A lone tryptophan stands out in this largely helical site on HapK, a REDY-like protein from Pseudonocardia. The same target helix presents valine, leucine and alanine side chains, with charged residues along its edges.

The target sequence, possibly one domain of the protein: MTYRVFFLNKLRPGVDPADYEAWIRRSDYPIVRSSPGIVSYDVTRIEGTLDEEGTPSVNYLEVIEVTDIDAYRATAKTPEFVKLLAEWGTYVELDEALHGGVIE

The starting binder, a nanobody: EVQLLESGGGEVQPGGSLRLSCAASGFSLEDSIDSWYRQAPGKQREWVSVIHTEAITFYAESVKGRFTISRDNAKNTLYLQMSSLRAEDTAVYYCARINIFESKERLMSWGQGTLVTVKP

Modelled complex:
């Protein structure tokens, strides 16, 4: 079963998106993508709503494909991941965190 | 209700020391990942230090060797011992709770901040 974790994030006031995206490439991607239980990890910059009538409620969508939710939880508690989460907190605020299985 | 209250800020000479405290209520520090952040005037908030539930600690490179994070589970209080303070350490210091896997709660809860001023 393909299983996923989602984070919907908003940039903190005053954060330059370029600085956050540089941190994603330098630190976030290497650590998360090499962690046990992580199959893939991608962060998408949200550029607009499809109808173009409003401002998106979030700025970034993180999609993590995992072997199972318990493996993710174990990896998220590792020291390297915890340090990553602490650094992440300087850039964004979490709007929502979700998880679920893909309907095949 | 989750609350975090920082104290211990003040003015200090270069090379001096201060200990910041963060009194937590509404949750147990022992069961959370706790951190310190700081924000200098006109600058983006930056991460300073984090302590894992199993007491493993990490520090930003700019403070490594000078600052020590710790907690007293009996008092439910987080500490930041700062030494060898420099002018660039002047900032409002915040404690924060990182609450992994809380589906209904914010992942970050913040204190109000305490000001540390290192005299030029």
């Amino acid at each position: 079963m393909t299983y996923r974790v989602f984070f919907l994030n908003k940039l903190r006031p005053g954060v330059d998106p370029a600085d956050y995206e540089a941190w994603i490439r330098r630190s976030d991607y290497p650590i998360v993508r090499s962690s046990p239980g992580i199959v893939s990890y991608d962060v998408t910059r949200i550029e607009g709503t499809l109808d173009e009538e409003g401002t998106p409620s979030v700025n970034y969508l993180e999609v993590i494909e995992v072997t199972d939710i318990d493996a993710y939880r174990a990896t998220a508690k590792t020291p390297e991941f915890v340090k990553l989460l602490a650094e992440w907190g300087t850039y964004v605020e979490l709007d929502e965190a979700l998880h679920g299985g893909v309907i095949e | 209700e989750v609350q975090l209250l920082e104290s211990g800020g003040g003015e200090v000479q270069p090379g001096g020391s201060l200990r910041l405290s963060c009194a937590a209520s509404g949750f147990s520090l022992e069961d959370s990942i706790d951190s310190w952040y700081r924000q200098a005037p006109g600058k983006q908030r930056e991460w300073v230090s984090v302590i894992h539930t199993e007491a493993i600690t990490f520090y930003a490179e700019s403070v490594k060797g000078r600052f020590t994070i710790s907690r007293d589970n009996a008092k439910n209080t987080l500490y930041l011992q700062m030494s060898s303070l420099r002018a660039e350490d002047t900032a409002v210091y915040y404690c924060a709770r990182i609450n992994i896997f809380e589906s209904k709660e914010r992942l970050m809860s913040w204190g109000q901040g305490t000001l540390v001023t290192v005299k030029p």

Every structure and binding effect here, however plausible, is computed rather than measured. Numbering runs sequentially along each chain and follows no antibody scheme. All changes are in the binder, and each variant is built from and compared with the reference, the best design so far.

Problem: How does F58H+I100L compare with the starting binder?

Solution: It ranks about level, so the reference stays. In CDR2, H58 keeps the phenylalanine's contacts with target P79 and K83 and adds a hydrogen bond to the P79 backbone. In CDR3, L100 retains target L85 but loses A76. Gain and loss may cancel.

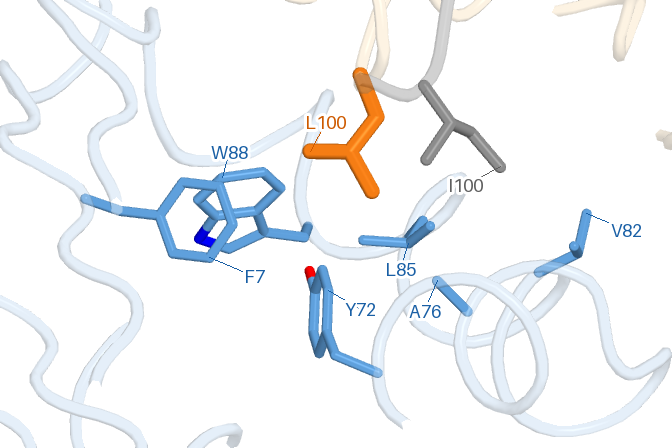
I100L near target A76, V82 and L85, with the old side chain gray, the new one orange and target residues blue. These views use one predicted model apiece and draw its polar contacts as dashes; the discussion ignores those that don't recur across predictions.

Problem: What does H52E+F101Y do?

Solution: The prediction hardly moves, and neither change is kept. CDR2's E52 still meets target V82 but lacks the histidine's hydrogen bond to the K77 backbone. CDR3's Y101 touches only target K77, where phenylalanine also reaches R73 and A76. These losses do not explain the tie.

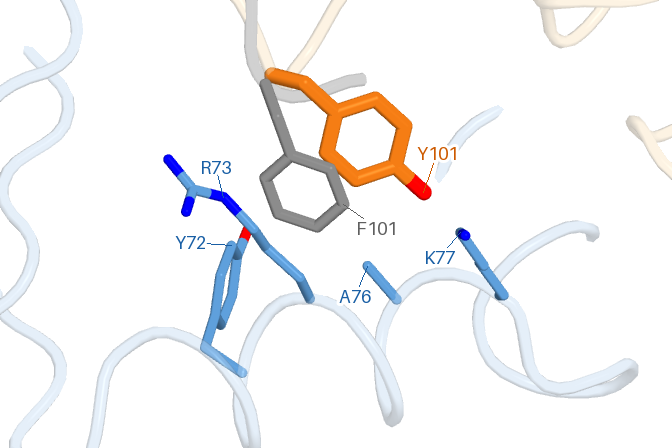
F101Y beside target Y72, R73, A76 and K77.

Problem: Where does I33F+I56Y rank?

Solution: About even with the reference, which stands. The larger F33 in CDR1 reaches target K77 as well as V82. However, Y56 in CDR2 only grazes target P79, against which isoleucine rests, and binder I100 loses target L85.

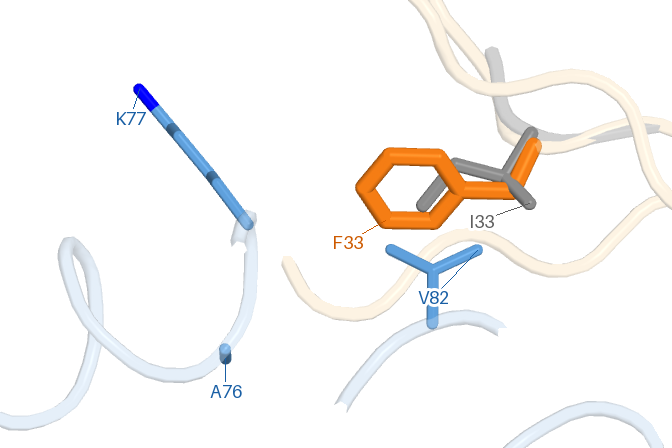
I33F with target A76, K77 and V82.

Problem: What follows from F58Y+R106N?

Solution: Expected affinity is essentially unchanged, and the pair is dropped. Tyrosine lies against target P79 and K83 just as phenylalanine does, while CDR3's N106 gives up a marginal touch on target E93. Contacts elsewhere rearrange without evident benefit.

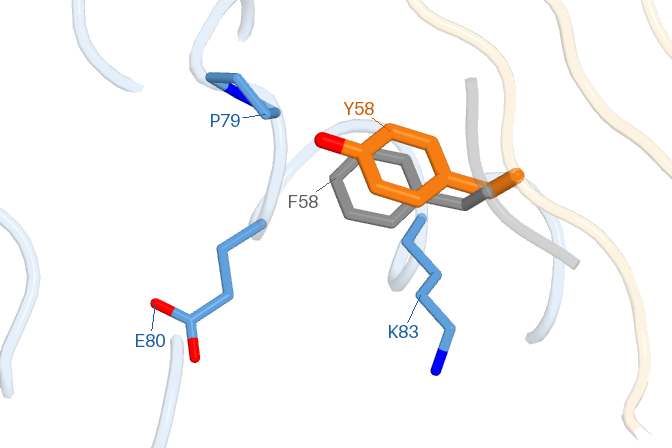
F58Y beside target P79, E80 and K83.

Problem: How does F101Y+L107W fare?

Solution: It comes out ahead in the prediction and becomes the reference. In CDR3, W107 keeps the leucine's contacts with target W88 and L94 and extends to L85, plausibly because its broad ring covers more nonpolar surface. Y101 trades target R73 and A76 for a hydrogen bond to K77. Either change could supply the gain.

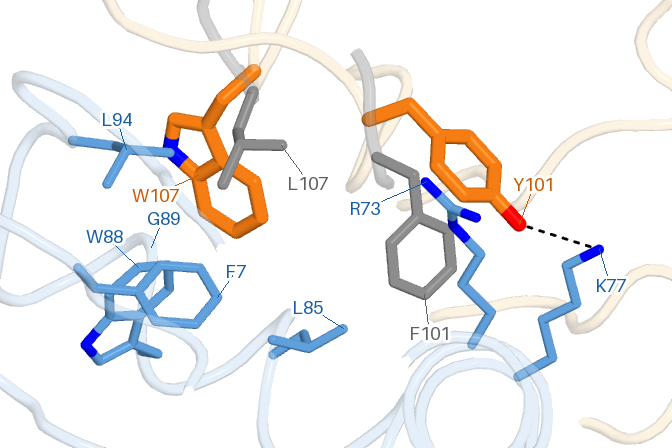
L107W and F101Y among target R73, K77, L85, W88 and L94.

Problem: What is the effect of T53D+I100L?

Solution: The pair is expected to help, and both changes carry forward. Position 53 in CDR2 has no stable target contact before or after. Position 100 shifts from target A76 to K77. Elsewhere, binder W107 gains target F7 and A97, and framework Y37 gains target G89, although binder H52 loses its hydrogen bond. Since I100L also appears in an earlier tie, any benefit it brings may depend on its surroundings.

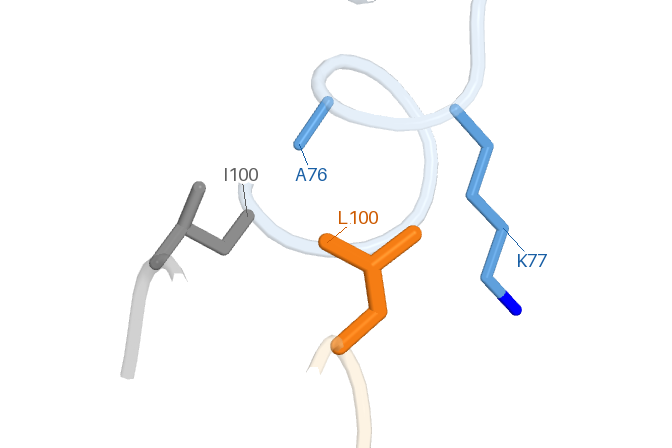
I100L near target A76 and K77, with the old binder laid onto the new pose.

Problem: How does I33L+I98H compare?

Solution: It ranks far lower and is discarded. L33 adds target L85 to its V82 contact, but CDR3's H98 only skims L85, where isoleucine sits firmly. Binder Y37 and L100 also lose packing against target A86 and K77, respectively. A small polar ring may suit this nonpolar patch poorly.

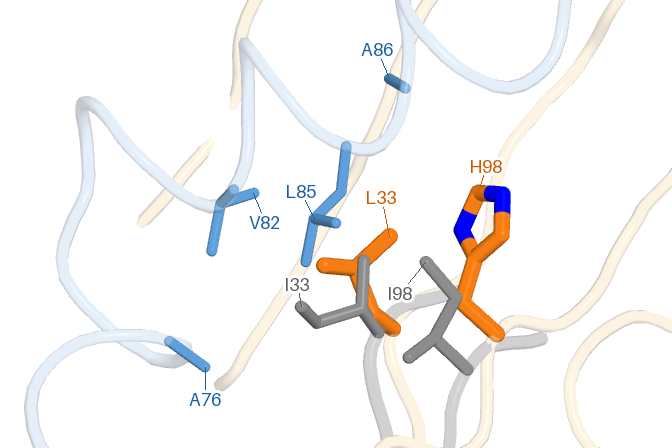
I33L and I98H with target A76, V82, L85 and A86.

Problem: What happens with I33V+L100S?

Solution: This variant is expected to reduce affinity, so the reference holds. Valine preserves the contact with target V82, whereas serine scarcely reaches target K77. The likely cost is losing the leucine's packing against that lysine, whose long stem is nonpolar.

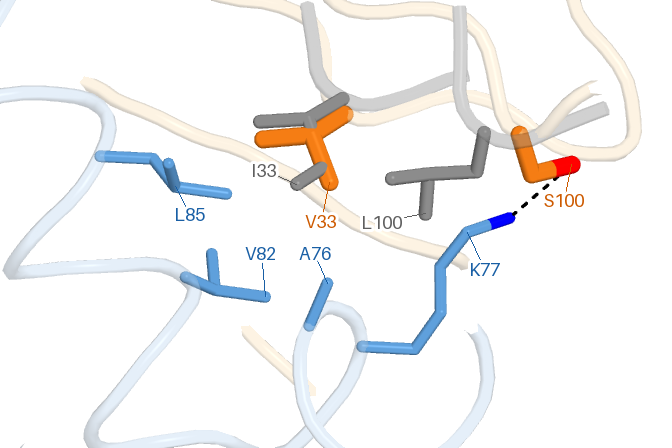
I33V and L100S near target A76, K77, V82 and L85.

Problem: Where does S35G+F58L land?

Solution: Behind in the prediction, and it is set aside. Glycine removes the faint contact between CDR1's S35 and target A86. L58 keeps target K83 but exchanges P79 for V82, while framework W47 loses a backbone hydrogen bond to target T90. Either smaller side chain could loosen the fit along the helix.

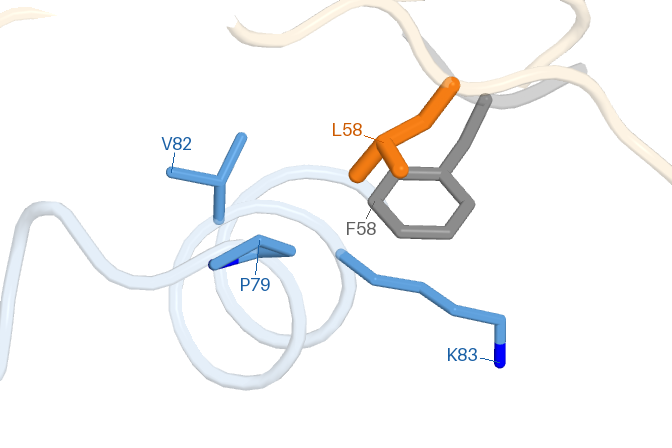
F58L with target P79, V82 and K83.

Problem: What does V50Y+E102Y do?

Solution: It is expected to hurt greatly and is not kept. In the reference, CDR2's V50 nestles against target V82 and A86, and CDR3's E102 forms a salt bridge with target R73. Crowding at 50 and loss of the charge at 102 are possible causes, but the variant cannot be placed reliably, so both remain guesses.

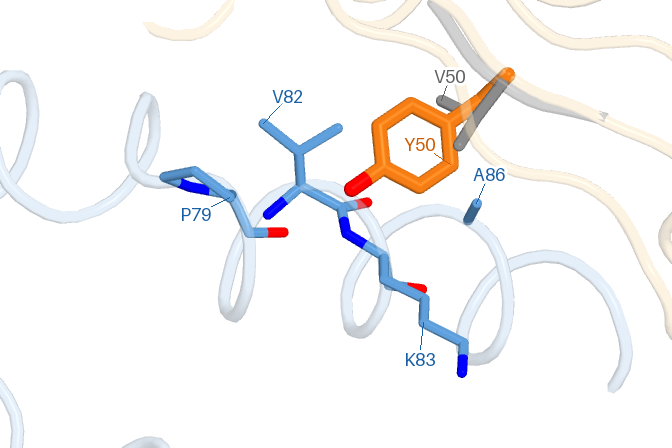
V50Y near target P79, V82, K83 and A86, with the variant laid onto the reference pose.

Problem: How does F58W+I98Y fare?

Solution: It ranks alongside the reference without replacing it. Both residues keep their predecessors' contacts. W58 adds a hydrogen bond to the backbone of target P79, while Y98 bonds to that of target L85 and reaches W88. Binder W47 loses its bond to target T90, perhaps offsetting these gains. Position 98 can apparently accommodate a ring, so bulk alone seems unlikely to explain the histidine result.

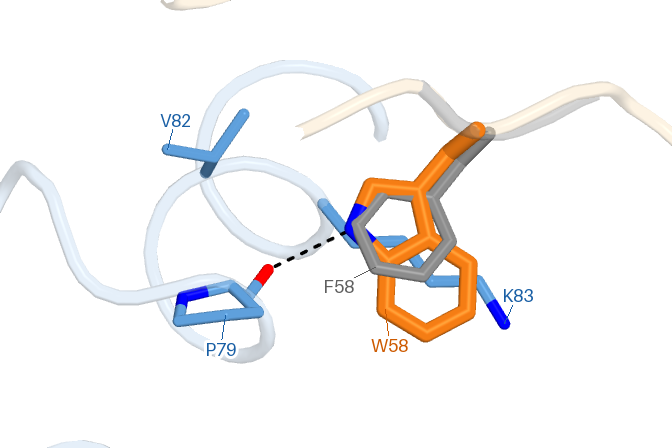
F58W beside target P79, V82 and K83.

Problem: What follows from H52I+L100K?

Solution: The variant falls far behind in the prediction and is dropped. In the reference, H52 contacts target K77 and V82, and L100 also leans on K77. A lysine at 100 might repel that target lysine, but there is no dependable modelled complex to support this.

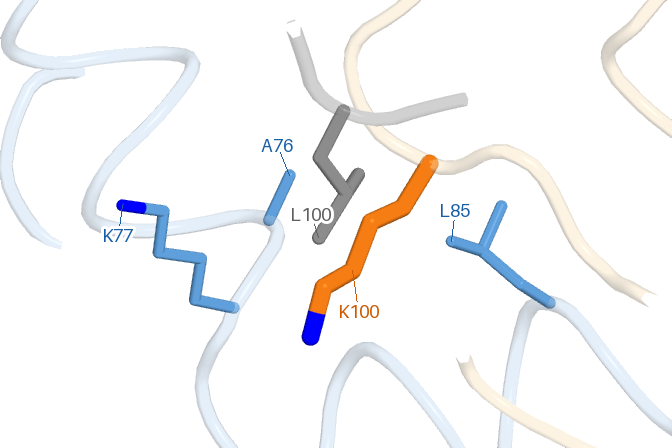
L100K near target A76, K77 and L85.

Problem: Where does F58Y+Y101F rank?

Solution: Lower, leaving the reference in place. Y58 preserves the contacts with target P79 and K83. F101 meets target Y72, R73 and A76, whereas Y101 in this reference only brushes R73. Other CDR3 contacts appear, but binder Y37, R45 and H52 lose packing. Because F58Y is tolerated earlier, suspicion falls on Y101F, though the contacts give no clear explanation.

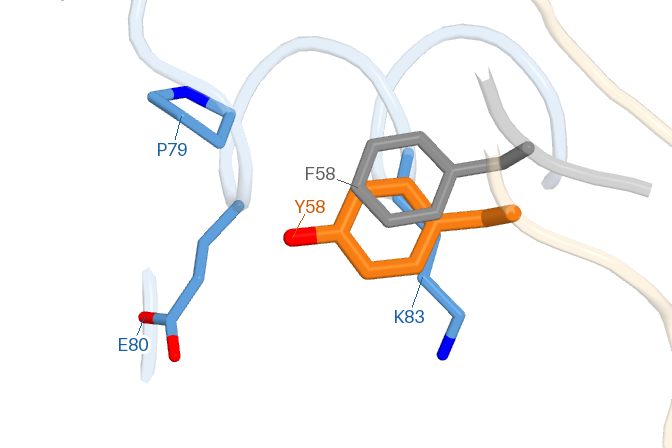
F58Y with target P79, E80 and K83.

Problem: What is the effect of S35T+K104S?

Solution: It is expected to enhance affinity greatly and becomes the reference. Threonine's extra methyl group plausibly fills a small gap, as T35 now sits against target A86, which serine only grazes. Binder Y37 and W47 gain packing with target T90, although W47 loses its hydrogen bond there. CDR3 position 104 makes no lasting contact in either form, so the structure points toward T35, but removing the lysine's charge may also matter.

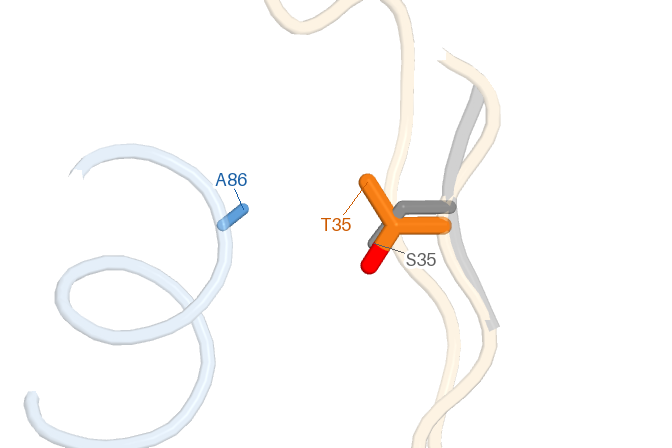
S35T beside target A86.

Problem: How does F58N+L100M compare?

Solution: It ranks much lower and is not retained. N58 keeps target K83 but loses P79, a proline that offers aromatic rings a good packing surface. M100 moves to target A76 and L85, giving up the leucine's contact with K77 and its backbone hydrogen bond to R73. Both changes may contribute.

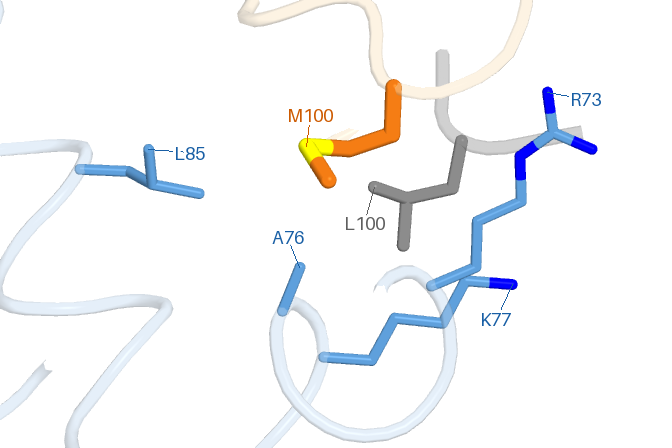
L100M among target R73, A76, K77 and L85.

Problem: What happens with Y101F+M108I?

Solution: The pair is expected to reduce affinity sharply, so the reference stays. Lacking the hydroxyl, F101 loses the hydrogen bond to target K77 and hardly meets R73. CDR3's I108 contacts target W88 as methionine does, while binder T35 loses target A86. Another setback involving Y101F suggests that the hydroxyl matters, although neither variant isolates it.

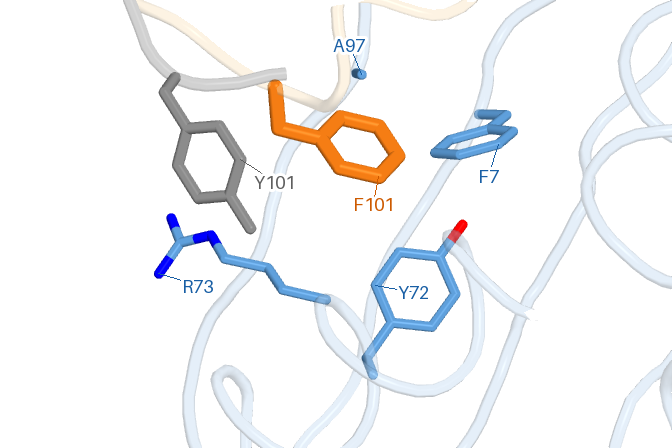
Y101F near target F7, Y72, R73 and A97, with the old binder laid onto the new pose.

Problem: Where does I56F+F58W land?

Solution: It comes out far behind in the prediction and is set aside. F56 holds target P79 but loses V82, which W58 picks up alongside P79 and K83. Binder T35, R45 and W47 lose packing against target A86, R12 and T90, respectively. Enlarging two neighbouring side chains may push the binder out of its seat.

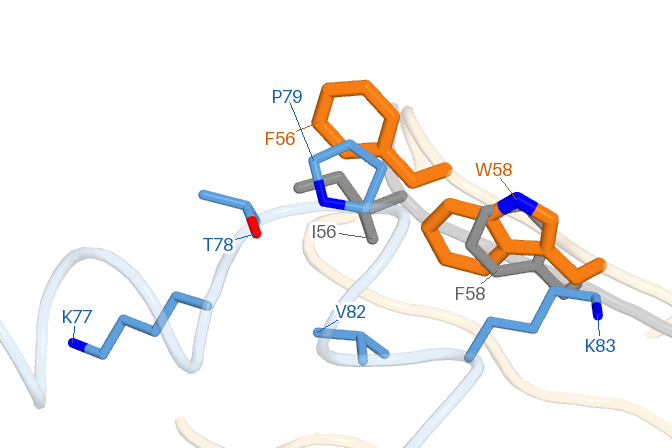
F58W and I56F with target K77, P79, V82 and K83.

Problem: What does F58D+R106M do?

Solution: It is expected to hurt considerably, and neither change is kept. D58 loses target P79 and scarcely reaches K83 despite their opposite charges, suggesting that charge cannot replace the ring's surface. M106 gives up only glancing contacts with target L94 and D95, while binder W47 loses target E87 and T90.

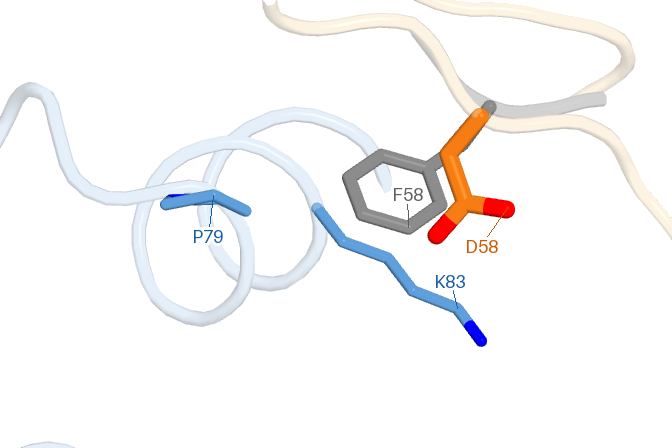
F58D beside target P79 and K83.

Problem: How does T35A+R106K fare?

Solution: It ranks far lower, and the reference stands. Alanine no longer reaches target A86, and binder M108 loses target W88. K106 preserves the positive charge and sheds only faint contacts with target L94 and D95. The shorter side chain at 35 is the likelier cause, consistent with the glycine variant.

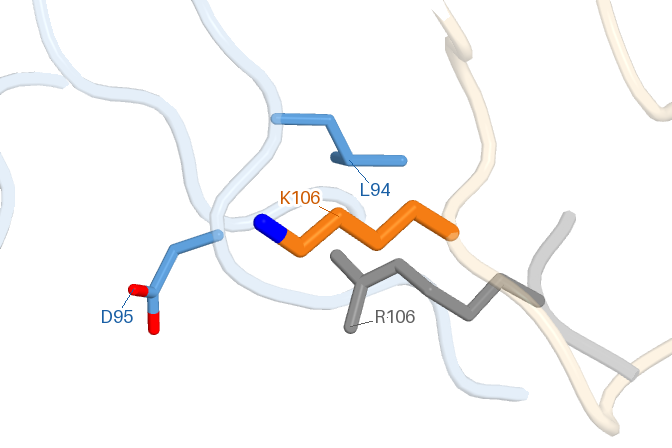
R106K near target L94 and D95.

The best design overall carries S35T+T53D+I100L+F101Y+K104S+L107W. It ranks far higher than the start, and its interface is predicted with confidence.

Its sequence: EVQLLESGGGEVQPGGSLRLSCAASGFSLEDSIDTWYRQAPGKQREWVSVIHDEAITFYAESVKGRFTISRDNAKNTLYLQMSSLRAEDTAVYYCARINLYESSERWMSWGQGTLVTVKP

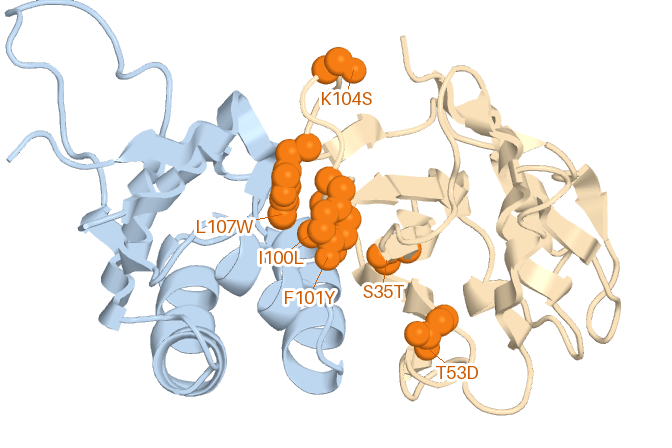
The whole final complex, with the target pale blue, the binder pale orange and side chains that differ from the start as orange spheres.

The predictions favor a binder that fits closely along the target helix from P79 to T90. Around target A86, they favor threonine at 35, accompanied by framework Y37 and W47 and a compact V50. Binder I33 and I98 cover target V82 and L85, while I56 and an aromatic ring at 58 cover target P79, with the ring also reaching K83. Phenylalanine serves at 58, though other rings are sometimes tolerated.

In CDR3, the predictions favor leucine at 100 and a hydrogen-bonding tyrosine at 101 beside target R73 and K77, and tryptophan at 107 against target F7, W88, L94 and A97. Binder D53 and S104 have no evident contact role.

The changes to avoid, by these predictions, are glycine or alanine at 35, nonaromatic residues at 58, histidine at 98, and serine, lysine or methionine at 100. Enlarging 56 and 58 together, or putting tyrosines at both 50 and 102, is also disfavored. Since every variant pairs two changes, each preference at a single position remains an inference.